The starting design was a helical minibinder of 94 residues, set against the arsenate reductase ArsC from Desulfoferrobacter suflitae. All the structures and mutation effects described here came from computation, and none was measured at the bench.

Target sequence: MEKLKILFLCTGNSCRSQMAEGWTRHLKTDLIEPYSAGVEPHGIDPRAVKAMAEVGIDISQHRSKDVSEVEQIDFDYVVTVCDRAHESCPFFPAKTKVMHVGFDDPPRLAAGSSSEEEIMAHYRRVRDEIRTFVEKLPSVLSDE

Starting design: SRELRRILREFRRIRDEYEEEFDEAEDDDEQDEVVDDLLDALYELLRDDEDGREFLDQLRDYWENNQDNPRREFRILLAWMLIFIRGYFSNLAQ

Predicted structure:
Amino acid sequence: MEKLKILFLCTGNSCRSQMAEGWTRHLKTDLIEPYSAGVEPHGIDPRAVKAMAEVGIDISQHRSKDVSEVEQIDFDYVVTVCDRAHESCPFFPAKTKVMHVGFDDPPRLAAGSSSEEEIMAHYRRVRDEIRTFVEKLPSVLSDE
Amino acid sequence: SRELRRILREFRRIRDEYEEEFDEAEDDDEQDEVVDDLLDALYELLRDDEDGREFLDQLRDYWENNQDNPRREFRILLAWMLIFIRGYFSNLAQ
Repeated sequence: MEKLKILFLCTGNSCRSQMAEGWTRHLKTDLIEPYSAGVEPHGIDPRAVKAMAEVGIDISQHRSKDVSEVEQIDFDYVVTVCDRAHESCPFFPAKTKVMHVGFDDPPRLAAGSSSEEEIMAHYRRVRDEIRTFVEKLPSVLSDE
Repeated sequence: SRELRRILREFRRIRDEYEEEFDEAEDDDEQDEVVDDLLDALYELLRDDEDGREFLDQLRDYWENNQDNPRREFRILLAWMLIFIRGYFSNLAQ
């Protein structure tokens, strides 16, 4: 049986796209082969690793990857996870099978926070919002 | 698939040429000229595809409004273009 190949894409491949890959591998093992990448990779976010570990998902061995490292894979869909209110992310025509689902950037939210517990609350919220989206995969991709 | 491979080959050639020119640019005006020339080459590559021209219009607007880290934004622009080309030409034949 051939799984759908889905690329989750953000700028750094440090937090949001890594969480999406982790959730998808955990929840959609039989249906989806997930990947993640960034256009400017800069290492996995330790707080993202911690937030995912709290729900039993180990992404500690994941690596931030440049999109060029996955360029040869024939993806069925690409999901961009950037927040258009604070990040530059173009609109893609539906024909491209590029879907956009924006999530707050936890490191940006952390910059306005006064304690580690407040910071981790941002990571946990975004982690759980990404889970809710992943639960809708793959059917939500074909509704367009 | 042959069309996708042809278009990707041309895109990669254009990307390599203009990455080199961007690396050699000495100031913001030269960087802008490199990007304008890159986009003109891509407009020519995609001249028969209205969606391609519309996407390139977005990338031009993006560049013009996002100049805080020009090298980073240039790489992001190229990455977006790659994602568009792969998606569009992979699925156009379906």

Helix 4 of the binder made most of the interface. Its W80, I83 and F84 settled into a largely nonpolar patch formed by the target's strands (L9, V78, T80) and the loop from C89 to P93. Along the same helix, R72 and R75 paired with target E40 and D66, R86 hydrogen-bonded to the target backbone, and Y88 and N91 lay along target K95 to K97. Helix 3 followed the target's S88 to K95 stretch through D51, F55, Q58 and Y62, while R12 and R15 on helix 1 formed salt bridges with target E71. This design was the first reference, and each round mutated the reference, which was replaced only by a variant predicted to bind better.

Round 1 combined R75->A with F84->L, and predicted affinity fell sharply. Alanine gave up the salt bridge to target D66. The phenylalanine had rested against target F92, P93 and T96, whereas leucine only grazed target V98. Helix 4 thus lost both a charge pair and nonpolar packing, and either could have accounted for the drop.

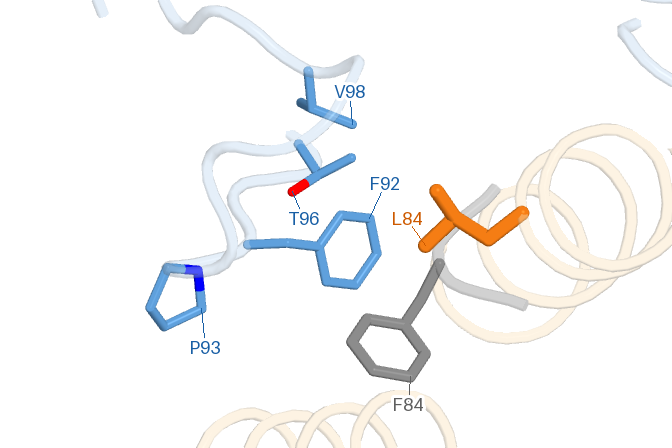
F84->L beside target F92, P93, T96 and V98, with the old side chain gray, the new one orange and target residues blue. These views use one predicted model apiece and draw its polar contacts as dashes; some don't hold up in repeat predictions, and the text doesn't count them.

In round 2, I83->F and F84->V left predicted affinity about where it was. The new ring at 83 kept target L9 and V78 and reached L7, V67 and F75, while valine at 84 met target F92, T96 and V98. A larger residue may have compensated for a smaller neighbor, but the pair was not kept.

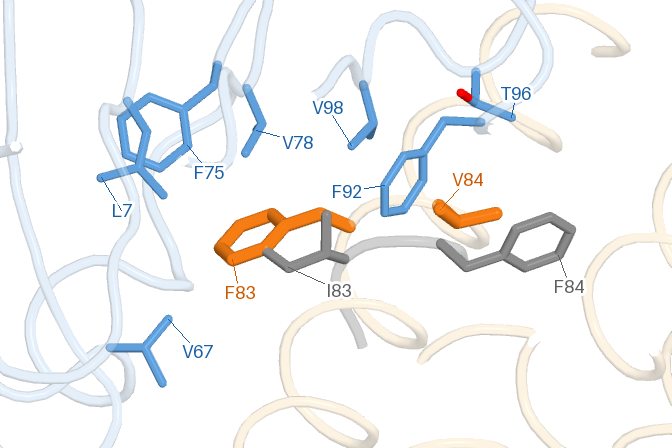
I83->F and F84->V among target L7, V67, F75, V78, F92, T96 and V98.

R72->Y and F84->S, in round 3, were strongly disfavored by the calculation. Tyrosine traded the salt bridge with target E40 for contact with V39, and serine scarcely reached target F92 and T96. The binder shifted, and helix 3 lost contacts with target P90, F91 and P93. A small polar side chain probably suited the nonpolar patch poorly.

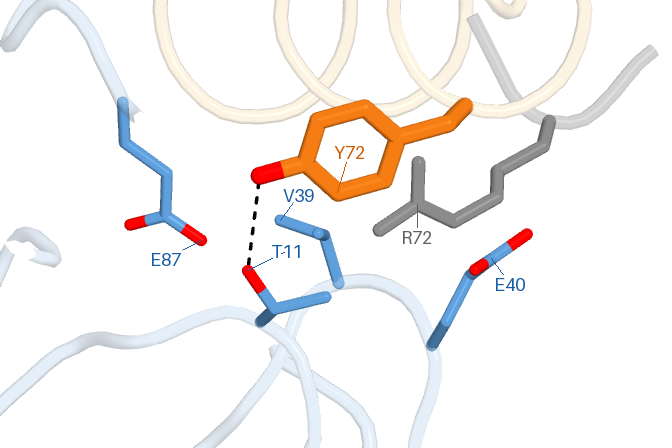
R72->Y near target T11, V39, E40 and E87.

Round 4 introduced D51->E and Y62->Q on helix 3, and the variant was predicted to bind better. Glutamate stayed against target P93 but lacked the aspartate's salt bridge to K95, and glutamine lay on target S88 as tyrosine had. These contacts did not explain the gain. Both mutations were carried into the new reference.

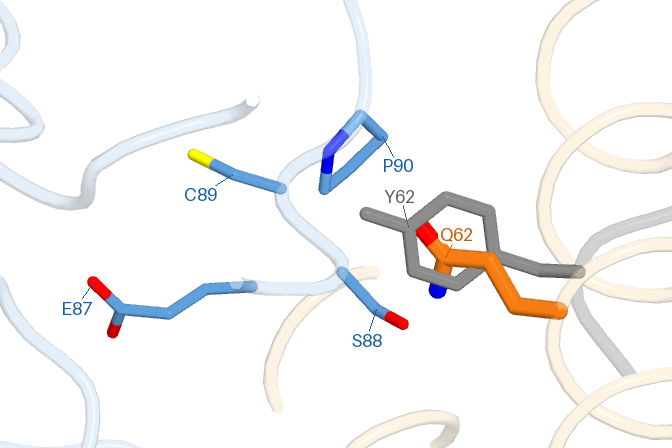
Y62->Q alongside target E87, S88, C89 and P90.

With G87->T and A93->P in round 5, the calculation showed no clear preference. Threonine on helix 4 made contact with target T96 and V98, where glycine had offered almost nothing, and loop position 93 had no lasting partner before or after. The added packing brought no evident net benefit, and the reference stood.

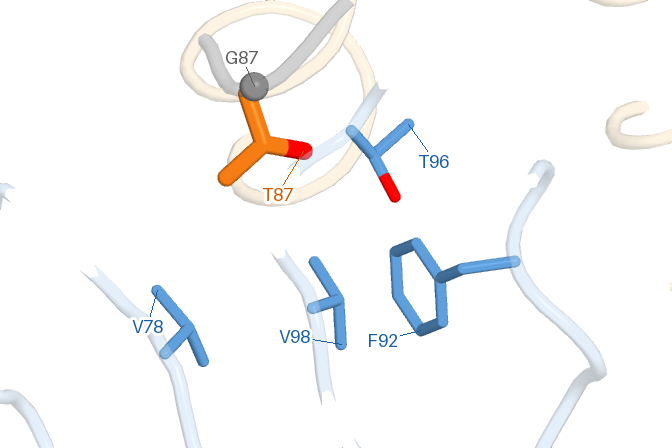
G87->T facing target V78, F92, T96 and V98.

Round 6, with Q58->M and R75->Y, gave what was expected to be a weaker binder. Methionine still covered target P90 and F91 but could not donate the glutamine's hydrogen bond to the F91 backbone. Tyrosine lost the salt bridge to target D66 and merely brushed V39. The likely cost lay in one or both of these polar interactions.

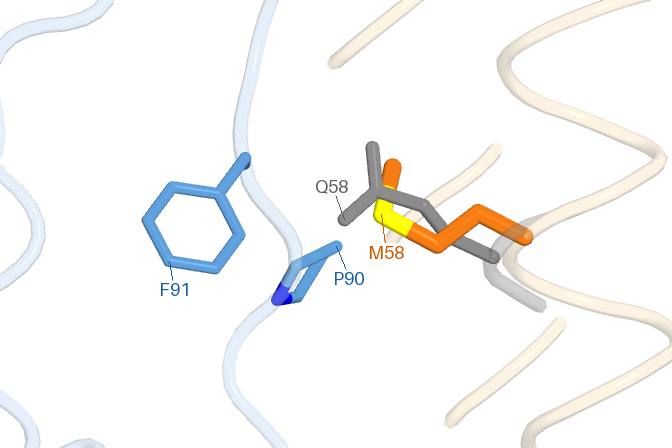
Q58->M next to target P90 and F91.

Round 7 paired R15->Q with the reversion E51->D, and predicted affinity was essentially unchanged. Glutamine let go of target E71, while aspartate recovered the salt bridge to target K95. The two effects may have cancelled, or both may have been small, which would point to Q62 as the source of the gain in round 4. Neither mutation was retained.

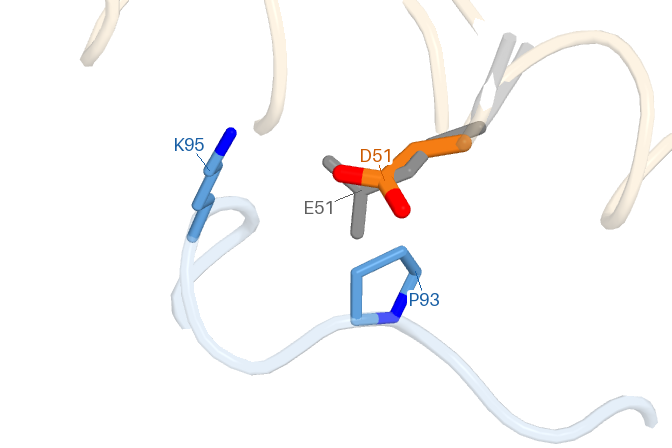
E51->D with target P93 and K95.

After Q62->I and N91->A in round 8, the design was predicted to bind worse. Isoleucine touched target P90 as well as S88. Alanine, at the end of helix 4, rested on target K95 but lost the asparagine's hydrogen bond to that backbone and its contact with target K97. Nonpolar contact seemed a poor exchange for at least one of the two amides.

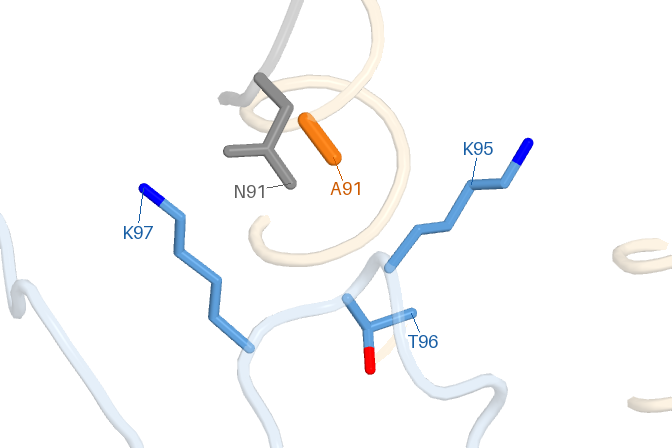
N91->A beside target K95, T96 and K97.

Round 9 brought R72->A and Y88->M, with little effect on predicted affinity and no change of reference. Alanine abandoned the salt bridge to target E40, and methionine held target K95 but not T96. Elsewhere, binder D49 paired with target K95 and binder I76 met target E40. Those gains may have offset the losses, or the R72 charge pair may have been worth little.

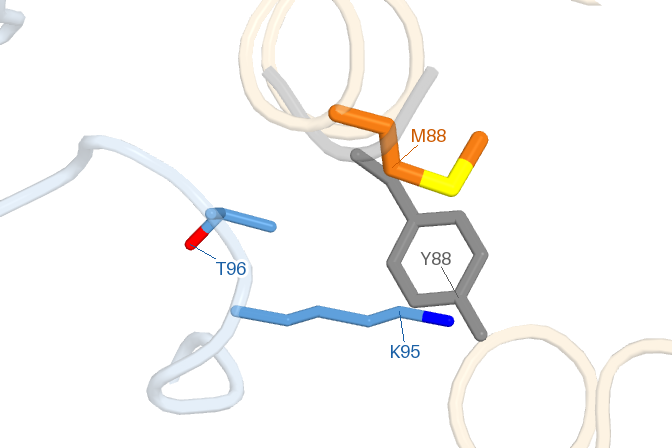
Y88->M against target K95 and T96.

R15->Q and L92->I, in round 10, were neither favored nor disfavored, and were set aside. Position 15 again lost its salt bridge to target E71, while isoleucine in the binder's terminal loop skimmed target K95 just as leucine had. Together with round 7, this suggested that R15 was dispensable, perhaps because binder R12 engaged the same glutamate.

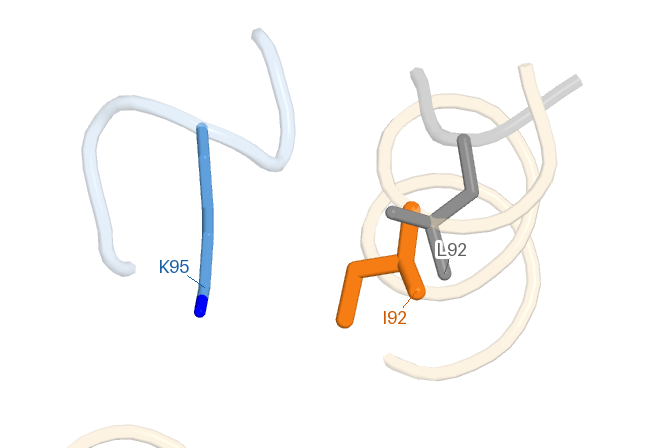
L92->I near target K95.

Round 11 joined R15->K to F84->L, and predicted affinity fell. Lysine did not hold on to target E71, and leucine kept target F92 and P93 but missed T96. Since loss of the R15 salt bridge had twice been tolerated, suspicion fell on the leucine, which covered less of the patch and, unlike the valine of round 2, had no enlarged neighbor.

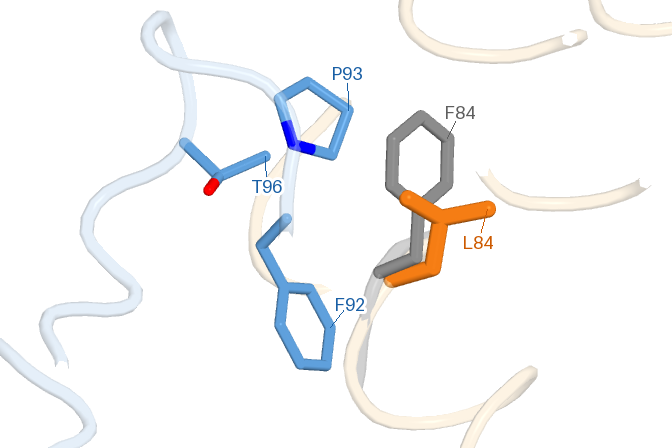
F84->L with target F92, P93 and T96.

With E51->K and I83->L, the round 12 variant was expected to be a much weaker binder. Lysine remained on target P93 but put a positive charge in the vicinity of target K95, a possible repulsion. Leucine exchanged target L9 for L7 and F75, while binder F84 lost target T96 and binder N91 lost its hydrogen bond. The different branching may have unsettled helix 4, although charge and shape could not be separated here.

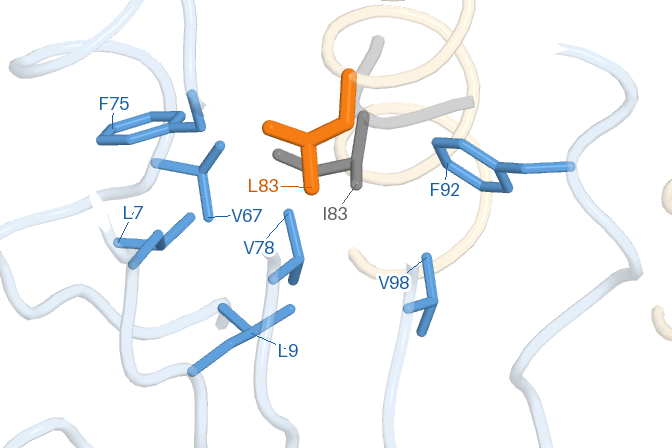
I83->L among target L7, L9, V67, F75, V78, F92 and V98.

In round 13, L82->S and N91->M made predicted affinity fall steeply. Serine hardly reached target E71, against which the leucine had lain. Methionine spread over target K95, T96 and K97 without the hydrogen bond to the K95 backbone, and binder W80 and F84 lost touch with target C89 and T96, respectively. As in round 8, the result was consistent with a need for the amide at 91, without isolating it.

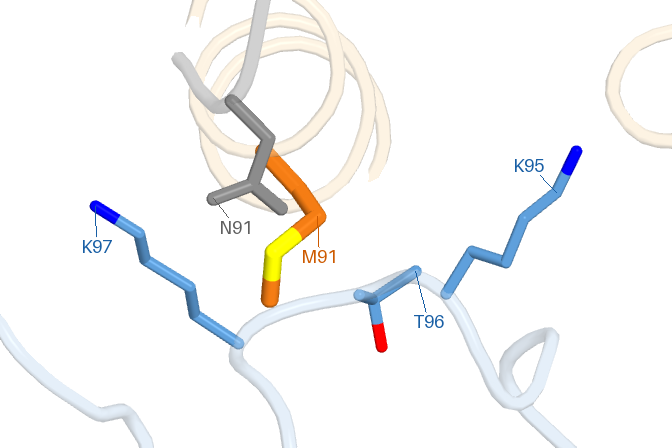
N91->M along target K95, T96 and K97.

Round 14 tested I83->R with R86->V, and the calculation heavily disfavored them. The binder could not be placed reliably, so the new contacts were unknown. Isoleucine had sat among target L9, V67, V78 and F92, where burying a charge would presumably be costly. Valine, for its part, could replace neither the arginine's hydrogen bond to the target I73 backbone nor its salt bridge to D74.

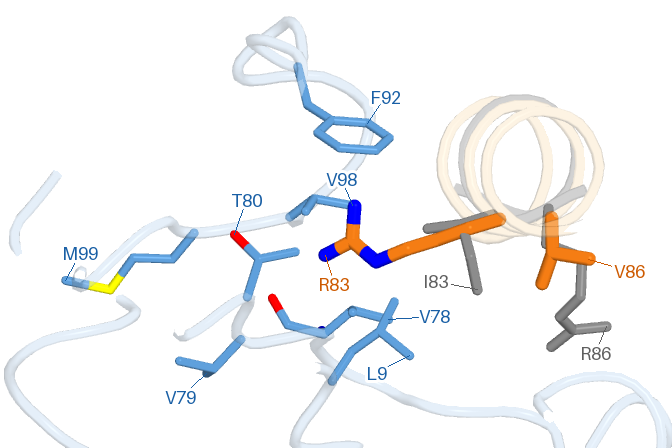
I83->R and R86->V laid onto the reference pose, near target L9, V78, T80, F92 and V98.

The round 15 variant, carrying R15->Y and F55->L, was predicted to bind far worse. It too had no dependable docked arrangement. The original residues had supplied a salt bridge to target E71 and an aromatic ring against target P90 and F92. Because glutamine had been tolerated at 15, the bulk of tyrosine or the missing ring at 55 seemed likelier causes than the lost charge.

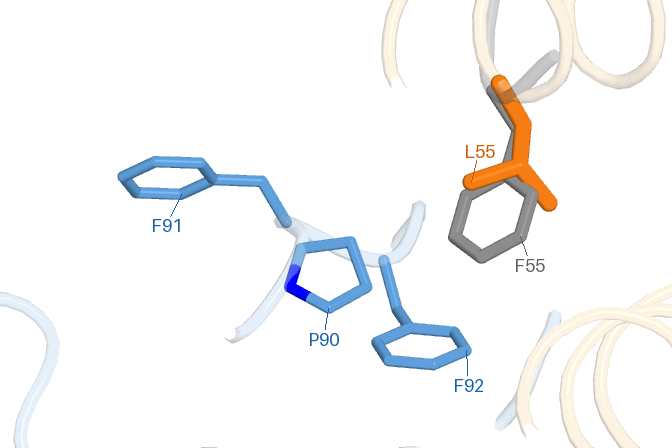
F55->L laid onto the reference pose, beside target P90, F91 and F92.

Round 16 made E51->P and R86->G, and predicted affinity fell. Proline still met target P93, but glycine left the target's I73 backbone and D74 without their partner, and binder R15 parted from target E71. Besides these lost polar contacts, proline and glycine can both destabilize helices, which may have contributed.

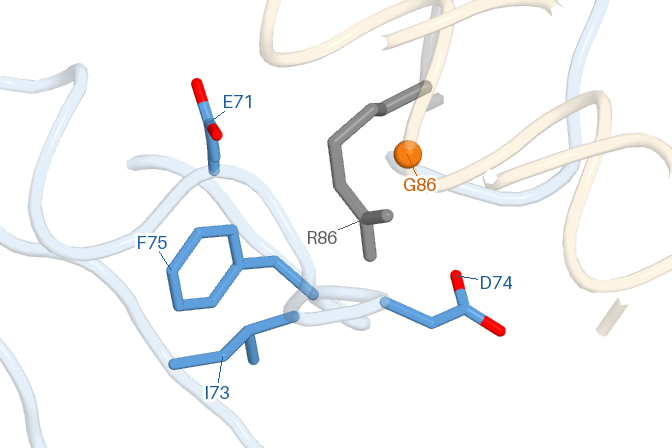
R86->G near target E71, I73, D74 and F75.

F55->L and L92->Y, in round 17, were disfavored by the calculation. Leucine touched the same target residues as phenylalanine, P90 and F92, and tyrosine lost what had been only a glancing contact with target K95. The contacts therefore explained little. Still, both variants containing L55 had fared poorly, hinting that a flat ring suited this proline and aromatic surface better.

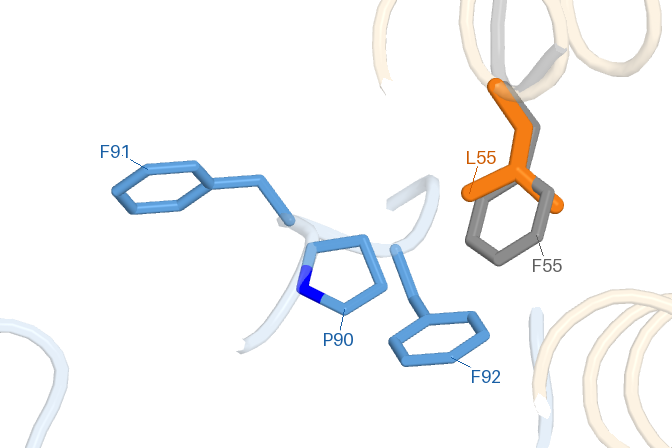
F55->L against target P90, F91 and F92.

Round 18 combined R86->K with L92->V, and predicted affinity rose. In the reference, arginine had bonded to the target I73 backbone and paired with D74, whereas lysine dropped that salt bridge and hydrogen-bonded to the backbones of both E71 and I73. Valine, like leucine, only skimmed target K95, and binder I76 gained contact with target E40. A good fit of the compact amino group to the loop's carbonyls was a plausible reason, though the valine's share was untested. This variant became the reference.

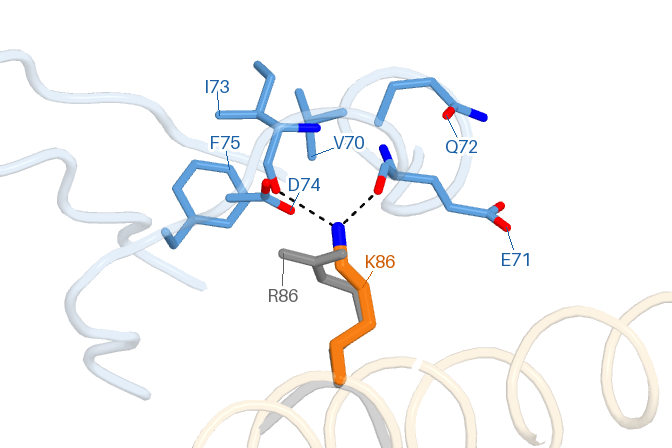
R86->K beside the target segment from V70 to F75.

With Q62->M and Y88->H in round 19, the design was expected to be a weaker binder. Methionine added target P90 to the S88 contact, and histidine kept target K95 but lost T96. Binder W80 also gained contacts with target C82 and S88. Losing the T96 contact had been tolerated in round 9, so the result, like that of round 8, hinted that position 62 preferred glutamine to a nonpolar chain, although histidine could not be excluded.

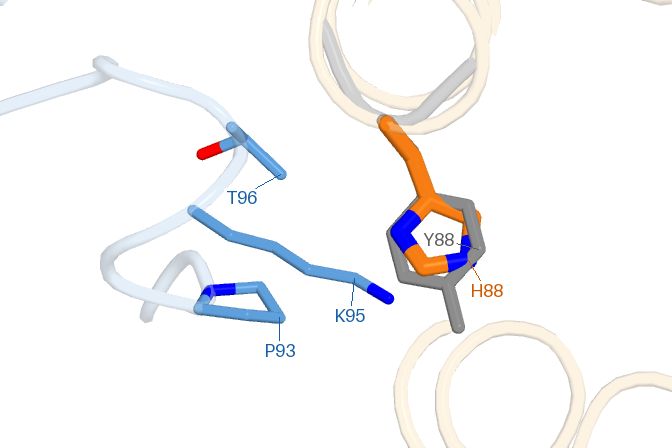
Y88->H with target P93, K95 and T96.

The best design overall was that of round 18, which differed from the start by D51->E, Y62->Q, R86->K and L92->V. It was predicted to bind better than the starting design, and its interface was modelled with confidence.

Final design: SRELRRILREFRRIRDEYEEEFDEAEDDDEQDEVVDDLLDALYELLRDDEEGREFLDQLRDQWENNQDNPRREFRILLAWMLIFIKGYFSNVAQ

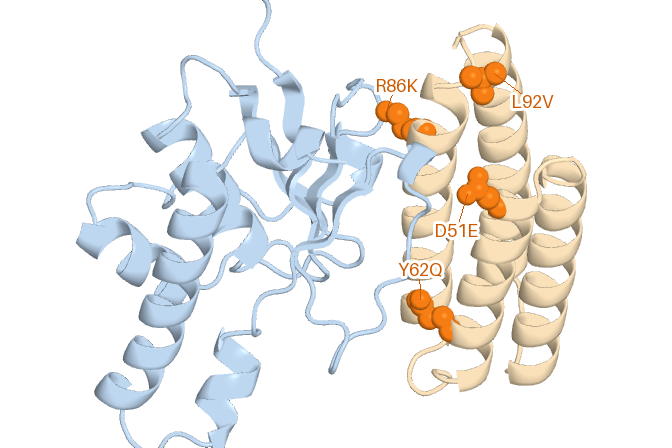
The final complex, with the target pale blue, the binder pale orange and the side chains that differ from the start as orange spheres.

Because mutations always came in pairs, the preferences of single positions remained inferences. The predictions favored a substantial nonpolar core on binder helix 4, with W80 (never varied), I83 and F84 covering the patch around target L9 and F92, supported by an aromatic F55 on target P90. Around that core they favored polar binder side chains able to hydrogen-bond to the target backbone, namely Q58, K86 and N91, along with glutamine at 62, an acidic residue at 51 and leucine at 82. The salt bridges of binder R15 and R72 appeared expendable, whereas both variants lacking R75 were disfavored. On this evidence, the changes to avoid were putting charge into the core, shrinking its side chains without compensation, placing glycine or proline in the contact helices, and trading hydrogen bonds at the rim for extra nonpolar contact.